# Mutating a minibinder against a pentapeptide repeat protein

The binder covers a patch of loops on a pentapeptide repeat-containing protein from Emiliania huxleyi. This surface mixes polar and charged side chains with leucine, isoleucine, valine and alanine, and it offers backbone groups for hydrogen bonding. Every structure and binding outcome here is computed, and nothing has been measured.

Target sequence, possibly one domain of the protein: APVKTCPCCASVGPGVELALVCPQNDLYNADLRNANLEGAILEDVNLACAVFDGAQLKGAEFKNARGAAVSFRNAKMENAQVGETSFTSPDFTGAHIRAASFELTVSPGAIFDGANIDGTDFKSASLDRASWKG

Starting binder, 66 residues: MIKFEKKYKPYQIVYDSEDGNEQLLIFKDRNGKEMALYLRKDSKGRKLAFPLPRDDPKVLEVLANS

Predicted structure:
């Protein structure tokens, strides 16, 4: 099945609000460039192909987020909590990720080219084939 | 030509409660399909963000009551 299929939506009965029964945690392909999401807590979301380029994400939390090809190019992510995520090939080119946490993230192919990673915690992160140019 | 620089903003804040505890954003996916992000603060002040389809009953309720 395509990744866009809501796994729980087909099982709800008449008169049941889908948002209350089927957590709508799907941001597949979302275009949130330059959005102000400072401090936002995005729990258990599918972020495959989503774009946060230039977004304000200072202090944001991505609890159990997942997805391939998520873009954070030039995002402002100081103090962001990105740990325990599963982002395949995420793009943090030029991102401001000072003092962030990537603890226990599984992010093969991550691109940190030109990113500001000062003070960022990568404890137990799995970053196979990551790029750090610049 | 004198132009202010305008950043691309694919989203619109369509609801912002008076107490600052709720916000609804309407935005598009990369193919132009409308989507929503509903944000609310919990009792501890944390800003929880809930992705919702544009036609979700909660989205429609918020818009109808604003």
């Amino acid at each position: 099945a395509p990744v866009k299929t809501c796994p729980c939506c087909a099982s709800v009965g008449p008169g049941v609000e889908l948002a209350l029964v089927c957590p709508q945690n799907d941001l597949y392909n979302a275009d949130l460039r330059n959005a102000n999401l400072e401090g936002a807590i995005l729990e258990d979301v599918n972020l495959a192909c989503a774009v946060f380029d230039g977004a304000q994400l200072k202090g944001a939390e991505f609890k159990n987020a997942r997805g391939a090809a998520v873009s954070f190019r030039n995002a402002k992510m100081e103090n962001a909590q990105v740990g325990e995520t599963s982002f395949t090939s995420p793009d943090f080119t030029g991102a401001h990720i000072r003092a962030a946490s990537f603890e226990l993230t599984v992010s093969p192919g991550a691109i940190f080219d030109g990113a500001n990673i000062d003070g960022t915690d990568f404890k137990s992160a799995s970053l196979d084939r990551a790029s750090w140019k610049g | 030509m004198i132009k202010f620089e305008k950043k691309y903003k694919p989203y619109q804040i369509v609801y912002d409660s008076e107490d600052g505890n709720e916000q609804l954003l309407i935005f598009k996916d990369r193919n132009g399909k409308e989507m929503a992000l509903y944000l609310r603060k919990d009792s501890k002040g944390r800003k929880l963000a809930f992705p919702l389809p544009r036609d979700d009953p909660k989205v429609l309720e918020v818009l109808a009551n604003s």

In the starting model, the binder's third strand and the following loop lie along target residues L27 to L32, and its fifth strand pairs with the backbone of target I41. Binder residues Y8, P10 and Y11 cover the stretch from target D31 to A35.

All mutations are in the binder. Each mutant is made from, and compared with, the running best, which at first is the starting design.

## F27I + R46Q

What happens when strand 3 trades an aromatic ring for isoleucine and strand 5 trades arginine for glutamine?

Prediction: The pair is predicted to be tolerated, and the running best stays the same. Binder F27 rests on target L27, A30 and L32, whereas isoleucine reaches only L32. Glutamine keeps the packing of binder R46 on target I41 and removes a positive charge near target K63. Binder Y11 also gains a hydrogen bond to the target N34 backbone, and binder L39 meets target L37. The gains and losses may cancel.

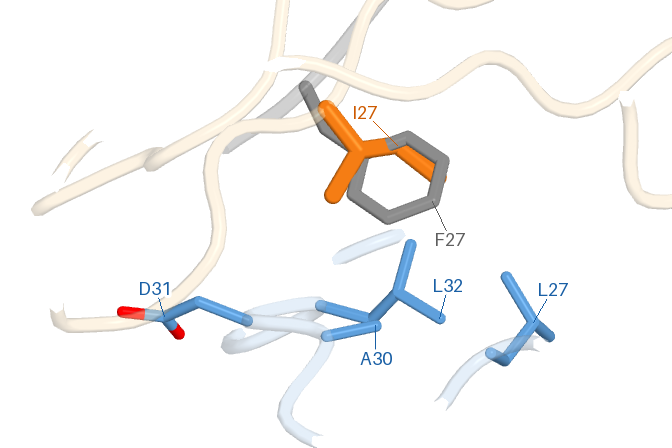
F27I is shown with the old side chain in gray, the new one in orange, and target L27, A30, D31 and L32 in blue. Only one of the repeated predictions is pictured each time, with dashes for its possible hydrogen bonds; the text counts only contacts that most of the models share.

## Y11A + N31D

How does the binder fare with alanine in one loop and a new negative charge in another?

Prediction: This mutant is expected to be a stronger binder and becomes the running best. Binder N31 only grazes target N29, but aspartate hydrogen-bonds to it, as suits a carboxylate facing an amide. Binder Y11 packs against target A35, while alanine just brushes L32, R33 and A35. Binder P10 shifts from target R33 to N34. The new hydrogen bond is a plausible cause, although neither mutation is tested alone.

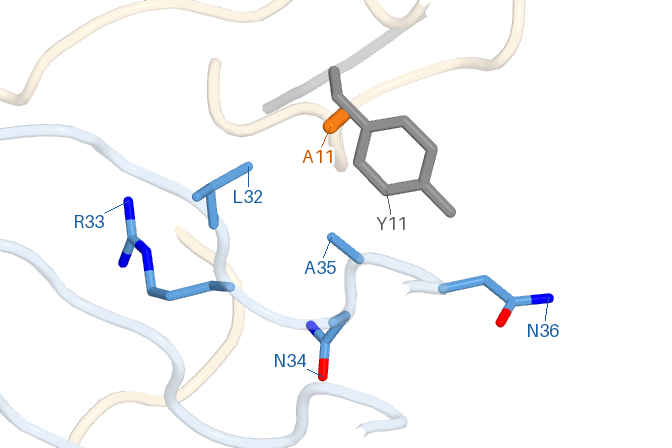
Y11A is shown beside target residues L32 to N36.

## D29L + L48F + P51R

What follows from leucine in strand 3, together with phenylalanine and arginine in strand 5?

Prediction: The combination is predicted to be severely damaging and is dropped. In the running best, binder D29 lies against target N29, binder L48 against target I41, and binder P51 against target N25, D26, L27 and V45. The mutant has no reliably modelled binding position. A long, charged arginine may fit poorly where compact proline sits, but any of the three mutations could be responsible.

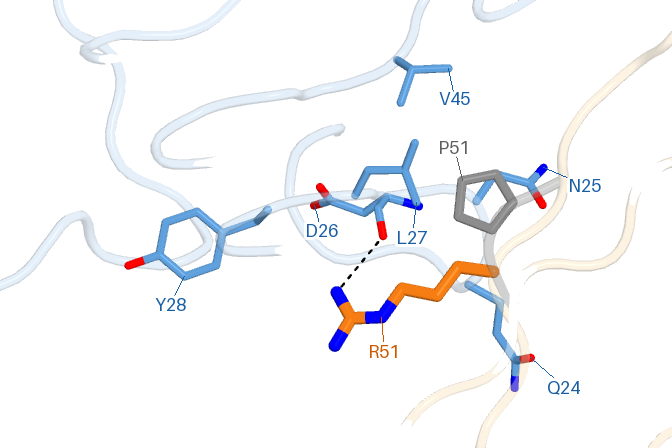
P51R is shown with target Q24 to Y28 and V45.

## S43E

Does it matter if a loop serine becomes glutamate?

Prediction: The mutation is expected to make little difference and is not kept. Neither side chain at binder position 43 holds a steady contact with the target, so the added charge probably just faces solvent.

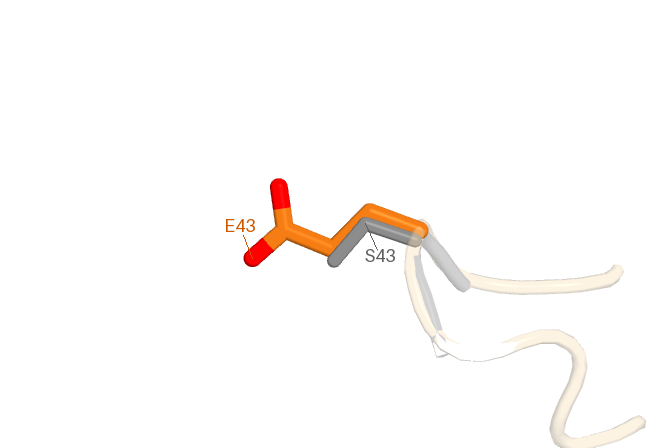
S43E is shown, with no target residue near enough to draw.

## Y8E + A11Y + D56H

What is the effect of glutamate in strand 1, the return of tyrosine at position 11, and histidine in a later loop?

Prediction: The mutant is expected to be a much stronger binder, and all three mutations enter the running best. The contacts do not explain the gain. Binder Y8 skims target N34, and binder A11 skims target L32, R33 and A35, yet neither replacement makes a steady contact. Position 56 makes none before or after, and binder P10 loses its packing on target N34. An effect on the binder's own fold is possible, but no single mutation can be credited.

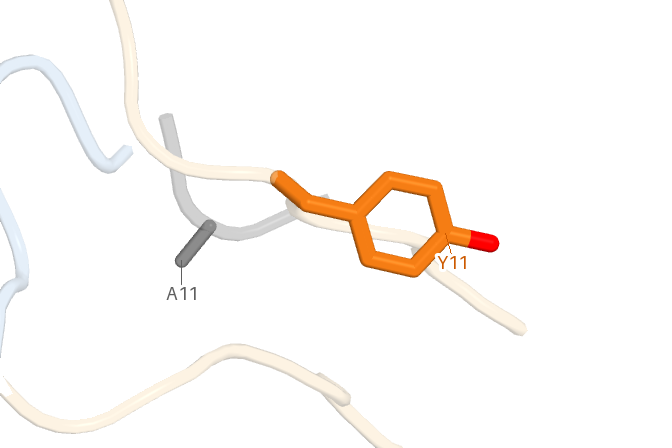
A11Y is shown with the old binder laid onto the new pose and no target residue close enough to draw.

## Q12E + R46W

How do an acidic residue at loop position 12 and tryptophan in strand 5 affect binding?

Prediction: Together they are expected to hurt badly, so the running best stands. Beforehand, binder Q12 packs against target A35 and binder R46 against target I41. Afterwards, the model cannot place the binder with confidence. Since glutamine at 46 is tolerated in an earlier pair, the loss of arginine seems a less likely cause than the bulky ring or the new charge at 12.

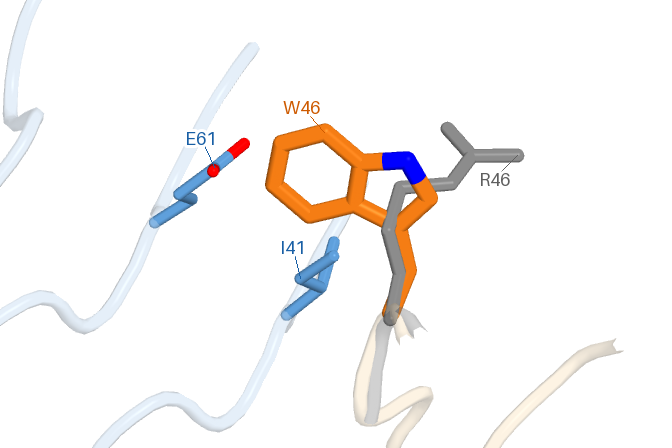
R46W is shown near target I41 and E61, with the mutant laid onto the earlier design's pose.

## P53E

What does replacing the loop proline just beyond strand 5 with glutamate do?

Prediction: It is predicted to be tolerated, with no clear benefit, and is left behind. Binder position 53 has no lasting target contact with either residue. The loop apparently does not need proline's rigidity here.

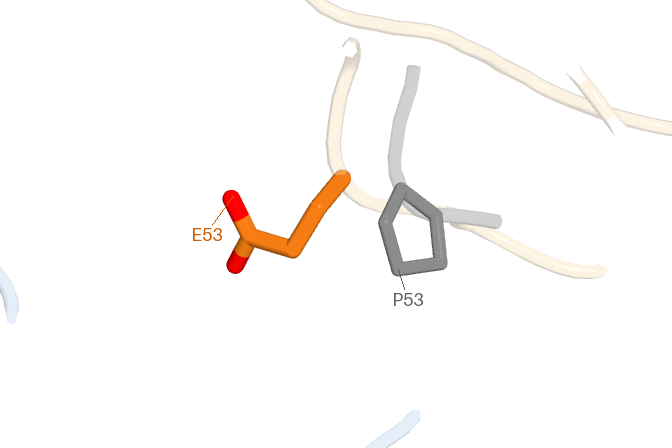
P53E is shown, with no target residue within drawing range.

## F27L + R30E + K47R

What comes of a smaller hydrophobe at 27, a charge reversal at 30 and a different basic residue at 47?

Prediction: The set is expected to give a far weaker binder and is discarded. Binder F27 covers target A30 and L32. Binder R30 pairs backbones with target N29, packs on N29 and V51, and hydrogen-bonds to the C49 backbone. Binder K47 hydrogen-bonds to the target E38 backbone, lies on A40 and pairs backbones with I41.

No dependable complex emerges for the mutant. Glutamate cannot donate a hydrogen bond to a backbone carbonyl as arginine can, which makes R30E a suspect, but the other mutations may contribute.

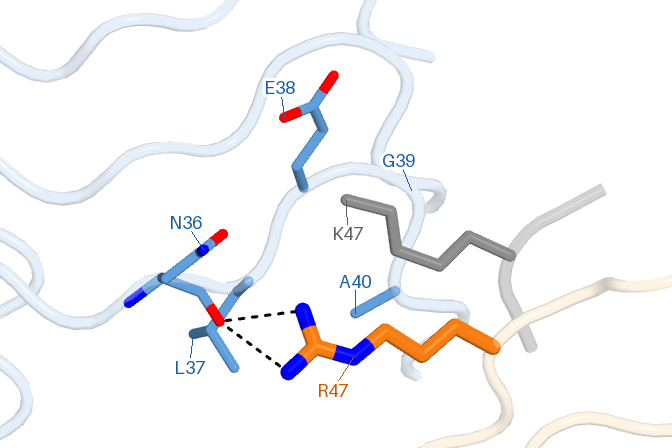
K47R is shown alongside target residues N36 to A40.

## D29Q

How does the design respond when the aspartate in strand 3 becomes a longer, neutral glutamine?

Prediction: This mutation alone is predicted to be highly damaging and is not adopted. Glutamine keeps the packing on target N29 and adds a hydrogen bond to the target Y28 backbone. New hydrogen bonds also link the binder E8 backbone to target N34, and binder R30 to target N29.

However, binder D31 loses its bond to target N29, and binder M35 leaves target L27 and A30. The short, charged aspartate may help seat this region, and the added hydrogen bonds do not appear to make up for its loss.

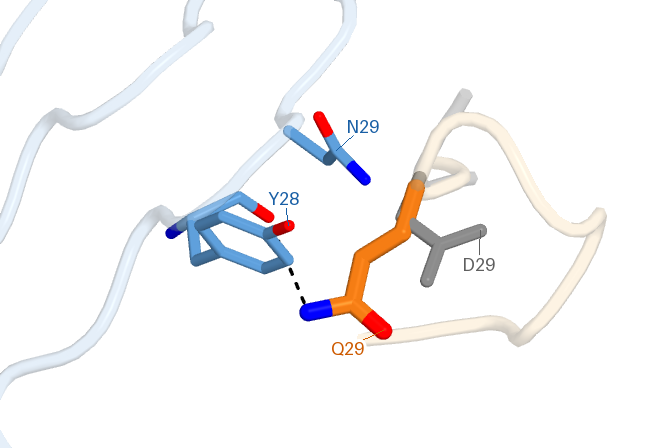
D29Q is shown with target Y28 and N29, the old binder laid onto the new pose.

## D29N + K47Y

What if position 29 keeps its size but loses its charge, while the strand 5 lysine becomes tyrosine?

Prediction: A much weaker binder is expected, and the running best is unchanged. Asparagine packs on target N29 just as aspartate does. Tyrosine retains the backbone pairing with target I41 but loses lysine's hydrogen bond to the E38 backbone and its packing on A40. Binder L37 also parts from target L42. The visible losses point toward position 47, without clearing D29N.

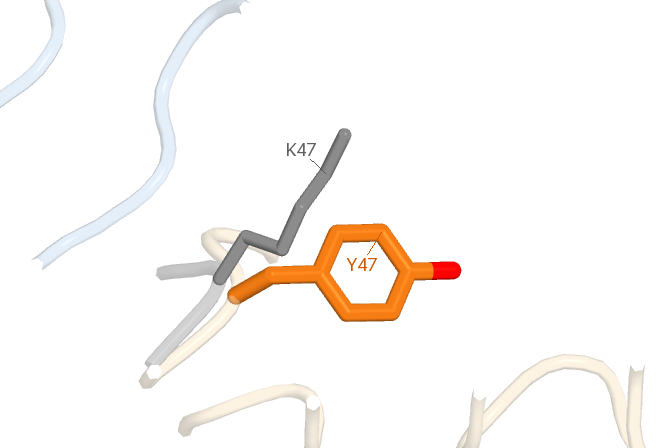
K47Y is shown with the old binder laid onto the new pose and no target residue near enough to draw.

## K47M

What happens with methionine, an uncharged side chain of similar length, in place of this lysine?

Prediction: The mutation is expected to hurt greatly and is set aside. The backbone pairing with target I41 survives, but the bond to the target E38 backbone and the contact with A40 disappear. Methionine resembles lysine's flexible stem and lacks its ammonium tip, so that hydrogen-bonding tip is probably what this site needs.

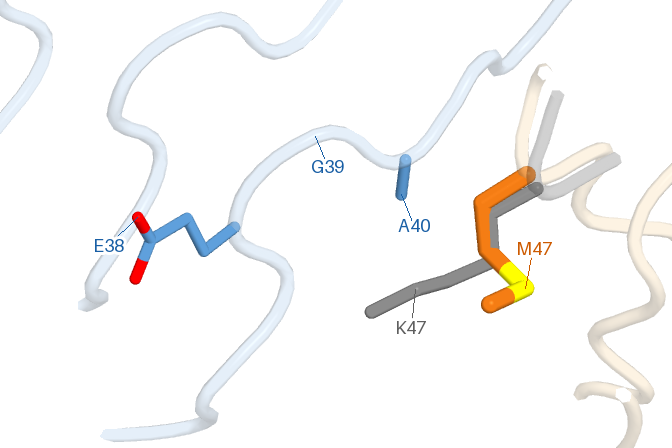
K47M is shown next to target E38, G39 and A40.

## K47Y

How does tyrosine at binder position 47 fare by itself?

Prediction: It is predicted to be very damaging, and lysine stays. Where lysine engages target E38, A40 and I41, this mutant yields no trustworthy binding arrangement. Tyrosine can donate a hydrogen bond, but its rigid ring probably cannot put the hydroxyl where lysine puts its tip. K47Y is therefore enough to account for the result of D29N + K47Y, leaving the effect of D29N unknown.

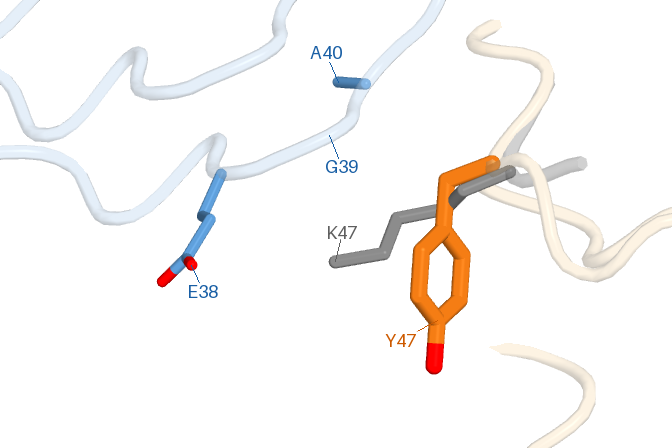
K47Y is shown by target E38, G39 and A40, with the mutant laid onto the earlier design's pose.

## P51I

What is the result of exchanging the strand 5 proline for isoleucine?

Prediction: The mutant is expected to be a far weaker binder and is not carried forward. Binder P51 nestles against target N25, D26, L27 and V45, while with isoleucine the binder's placement becomes uncertain. Hydrophobicity alone seems insufficient. Proline's compact ring or its restraint on the backbone may be what matters, which would also fit the result of the mutant containing P51R.

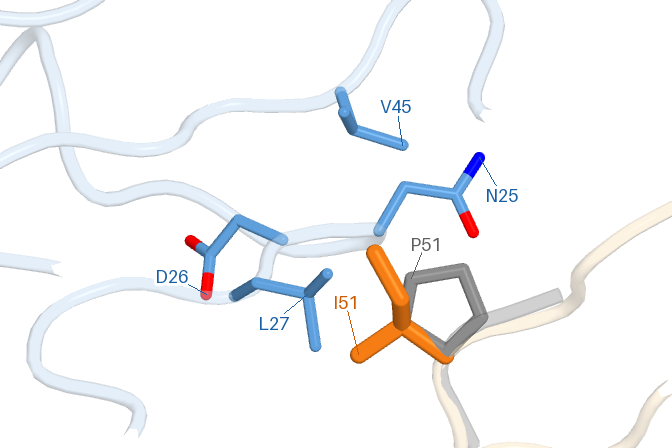
P51I is shown with target N25, D26, L27 and V45, the mutant laid onto the earlier design's pose.

## F27D + L48F

How does the interface take aspartate in strand 3 along with phenylalanine in strand 5?

Prediction: These mutations are expected to hurt severely, and neither is kept. Aspartate gives up the packing of binder F27 on target A30 and L32 for a hydrogen bond to the target D31 backbone. Binder K28 loses its backbone pairing with that same residue, and binder L37 loses contact with target L42. Phenylalanine at 48 packs on target I41, as leucine does. Putting a charge on a hydrophobic patch is the likelier problem, though L48F is never tested alone.

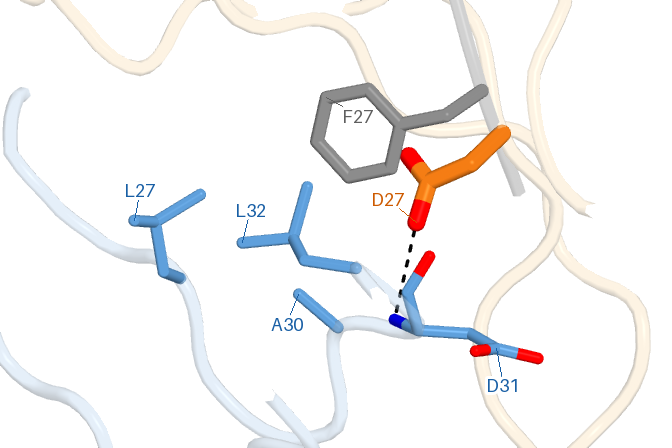
F27D is shown with target L27, A30, D31 and L32.

## I13T

What does a polar threonine do in place of isoleucine in strand 2?

Prediction: The mutation is predicted to be advantageous and joins the running best. Neither residue at binder position 13 touches the target steadily, so direct contacts offer no explanation. Threonine keeps the branched shape that suits a strand, and it may subtly alter how the neighboring loop sits.

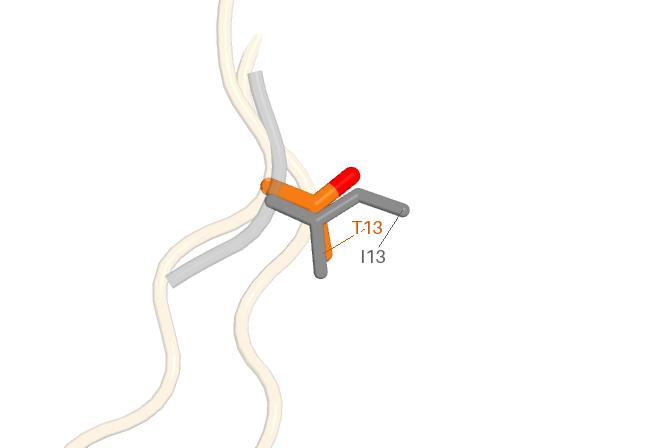
I13T is shown, with no target residue close enough to appear.

## L37E + K47Y

What happens when glutamate in strand 4 accompanies tyrosine at position 47?

Prediction: The pair is predicted to be severely damaging and is dropped. In the running best, binder L37 rests on target L27. Binder K47 still bonds to the target E38 and I41 backbones and now packs on G39. The mutant cannot be positioned reliably. Glutamate is a poor chemical match for a leucine, but K47Y is already expected to hurt badly by itself, so little can be concluded about L37E.

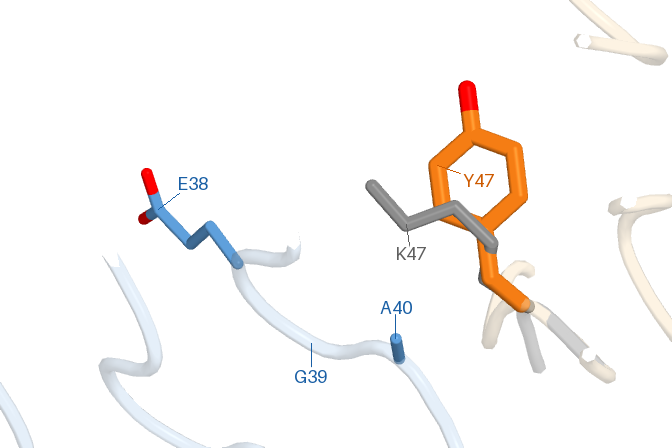
K47Y is shown near target E38, G39 and A40, with the mutant laid onto the earlier design's pose.

## F27Y + R30Y + K47F

How does the binder do with new aromatic side chains at three interface positions?

Prediction: It is expected to be a much weaker binder, leaving the running best in place. Tyrosine at 27 preserves the packing on target A30 and L32. Tyrosine at 30 keeps the contacts with target N29 and V51, adds packing on A30 and D31, and hydrogen-bonds to D31 and R33, but loses the bond to the C49 backbone.

Phenylalanine at 47 keeps only the backbone pairing with target I41, losing E38 and G39. Binder M35 and L37 both lift off target L27, and M35 leaves target A30 too. The loss of lysine fits the earlier pattern, although the blame cannot be divided.

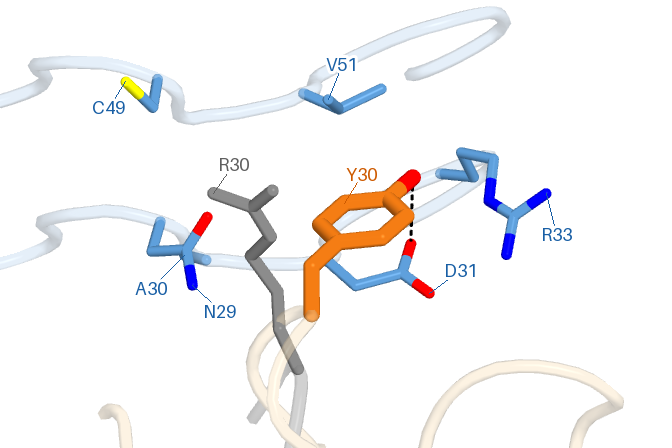
R30Y is shown among target N29, A30, D31, R33, C49 and V51.

## Y11N

What changes when the loop tyrosine becomes asparagine?

Prediction: Binding is expected to stay about the same, and tyrosine is retained. In the running best, binder Y11 packs against target R33, whereas asparagine hydrogen-bonds to target N34. One modest contact seems to substitute for the other.

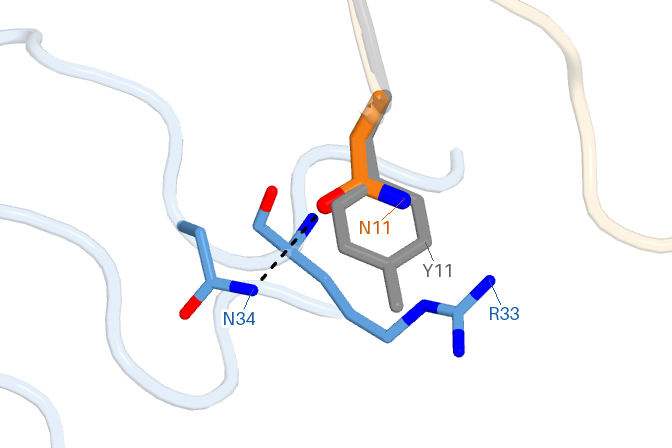
Y11N is shown with target R33 and N34, the old binder laid onto the new pose.

## The resulting design

The overall best is Y8E + I13T + N31D + D56H relative to the start, with position 11 back at tyrosine. It is expected to be a much stronger binder than the starting design, and its interface is modelled with confidence.

Final binder: MIKFEKKEKPYQTVYDSEDGNEQLLIFKDRDGKEMALYLRKDSKGRKLAFPLPRDHPKVLEVLANS

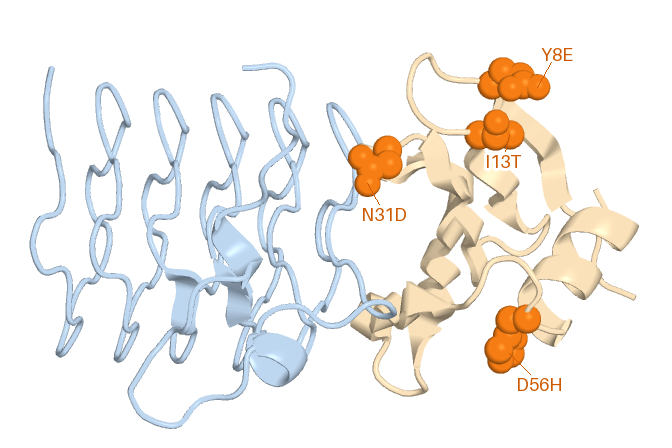
The whole final complex is shown with the target in pale blue, the binder in pale orange, and side chains that differ from the start as orange spheres.

## What this target wants from a binder

The predictions favor a binder that pairs with the target's backbone in two places: binder K28 and R30 with target D31 and N29, and binder K47 and A49 with target I41.

The clearest side-chain preferences are at binder positions 47, 51 and 29, where single mutations are expected to hurt greatly. Position 47 favors lysine, whose tip can reach the target E38 backbone. Position 51 favors proline against target D26, L27 and V45, and position 29 favors aspartate beside target N29.

With less direct evidence, the models favor binder D31 as a hydrogen-bond partner for target N29, and binder R30 reaching target V51 and the C49 backbone. They also favor hydrophobic side chains at binder 27, 35, 37 and 48 to cover target L27, A30, L32 and I41. Binder positions 11, 43 and 53 look permissive. E8, T13 and H56 accompany predicted gains without steady contacts in the final model, and only I13T is tested alone.

The predictions argue against methionine or aromatic residues at binder 47, isoleucine at 51, glutamine at 29 and, more tentatively, acidic residues at 27 or 30. They also discourage accepting a new hydrogen bond at the cost of existing packing or backbone pairing.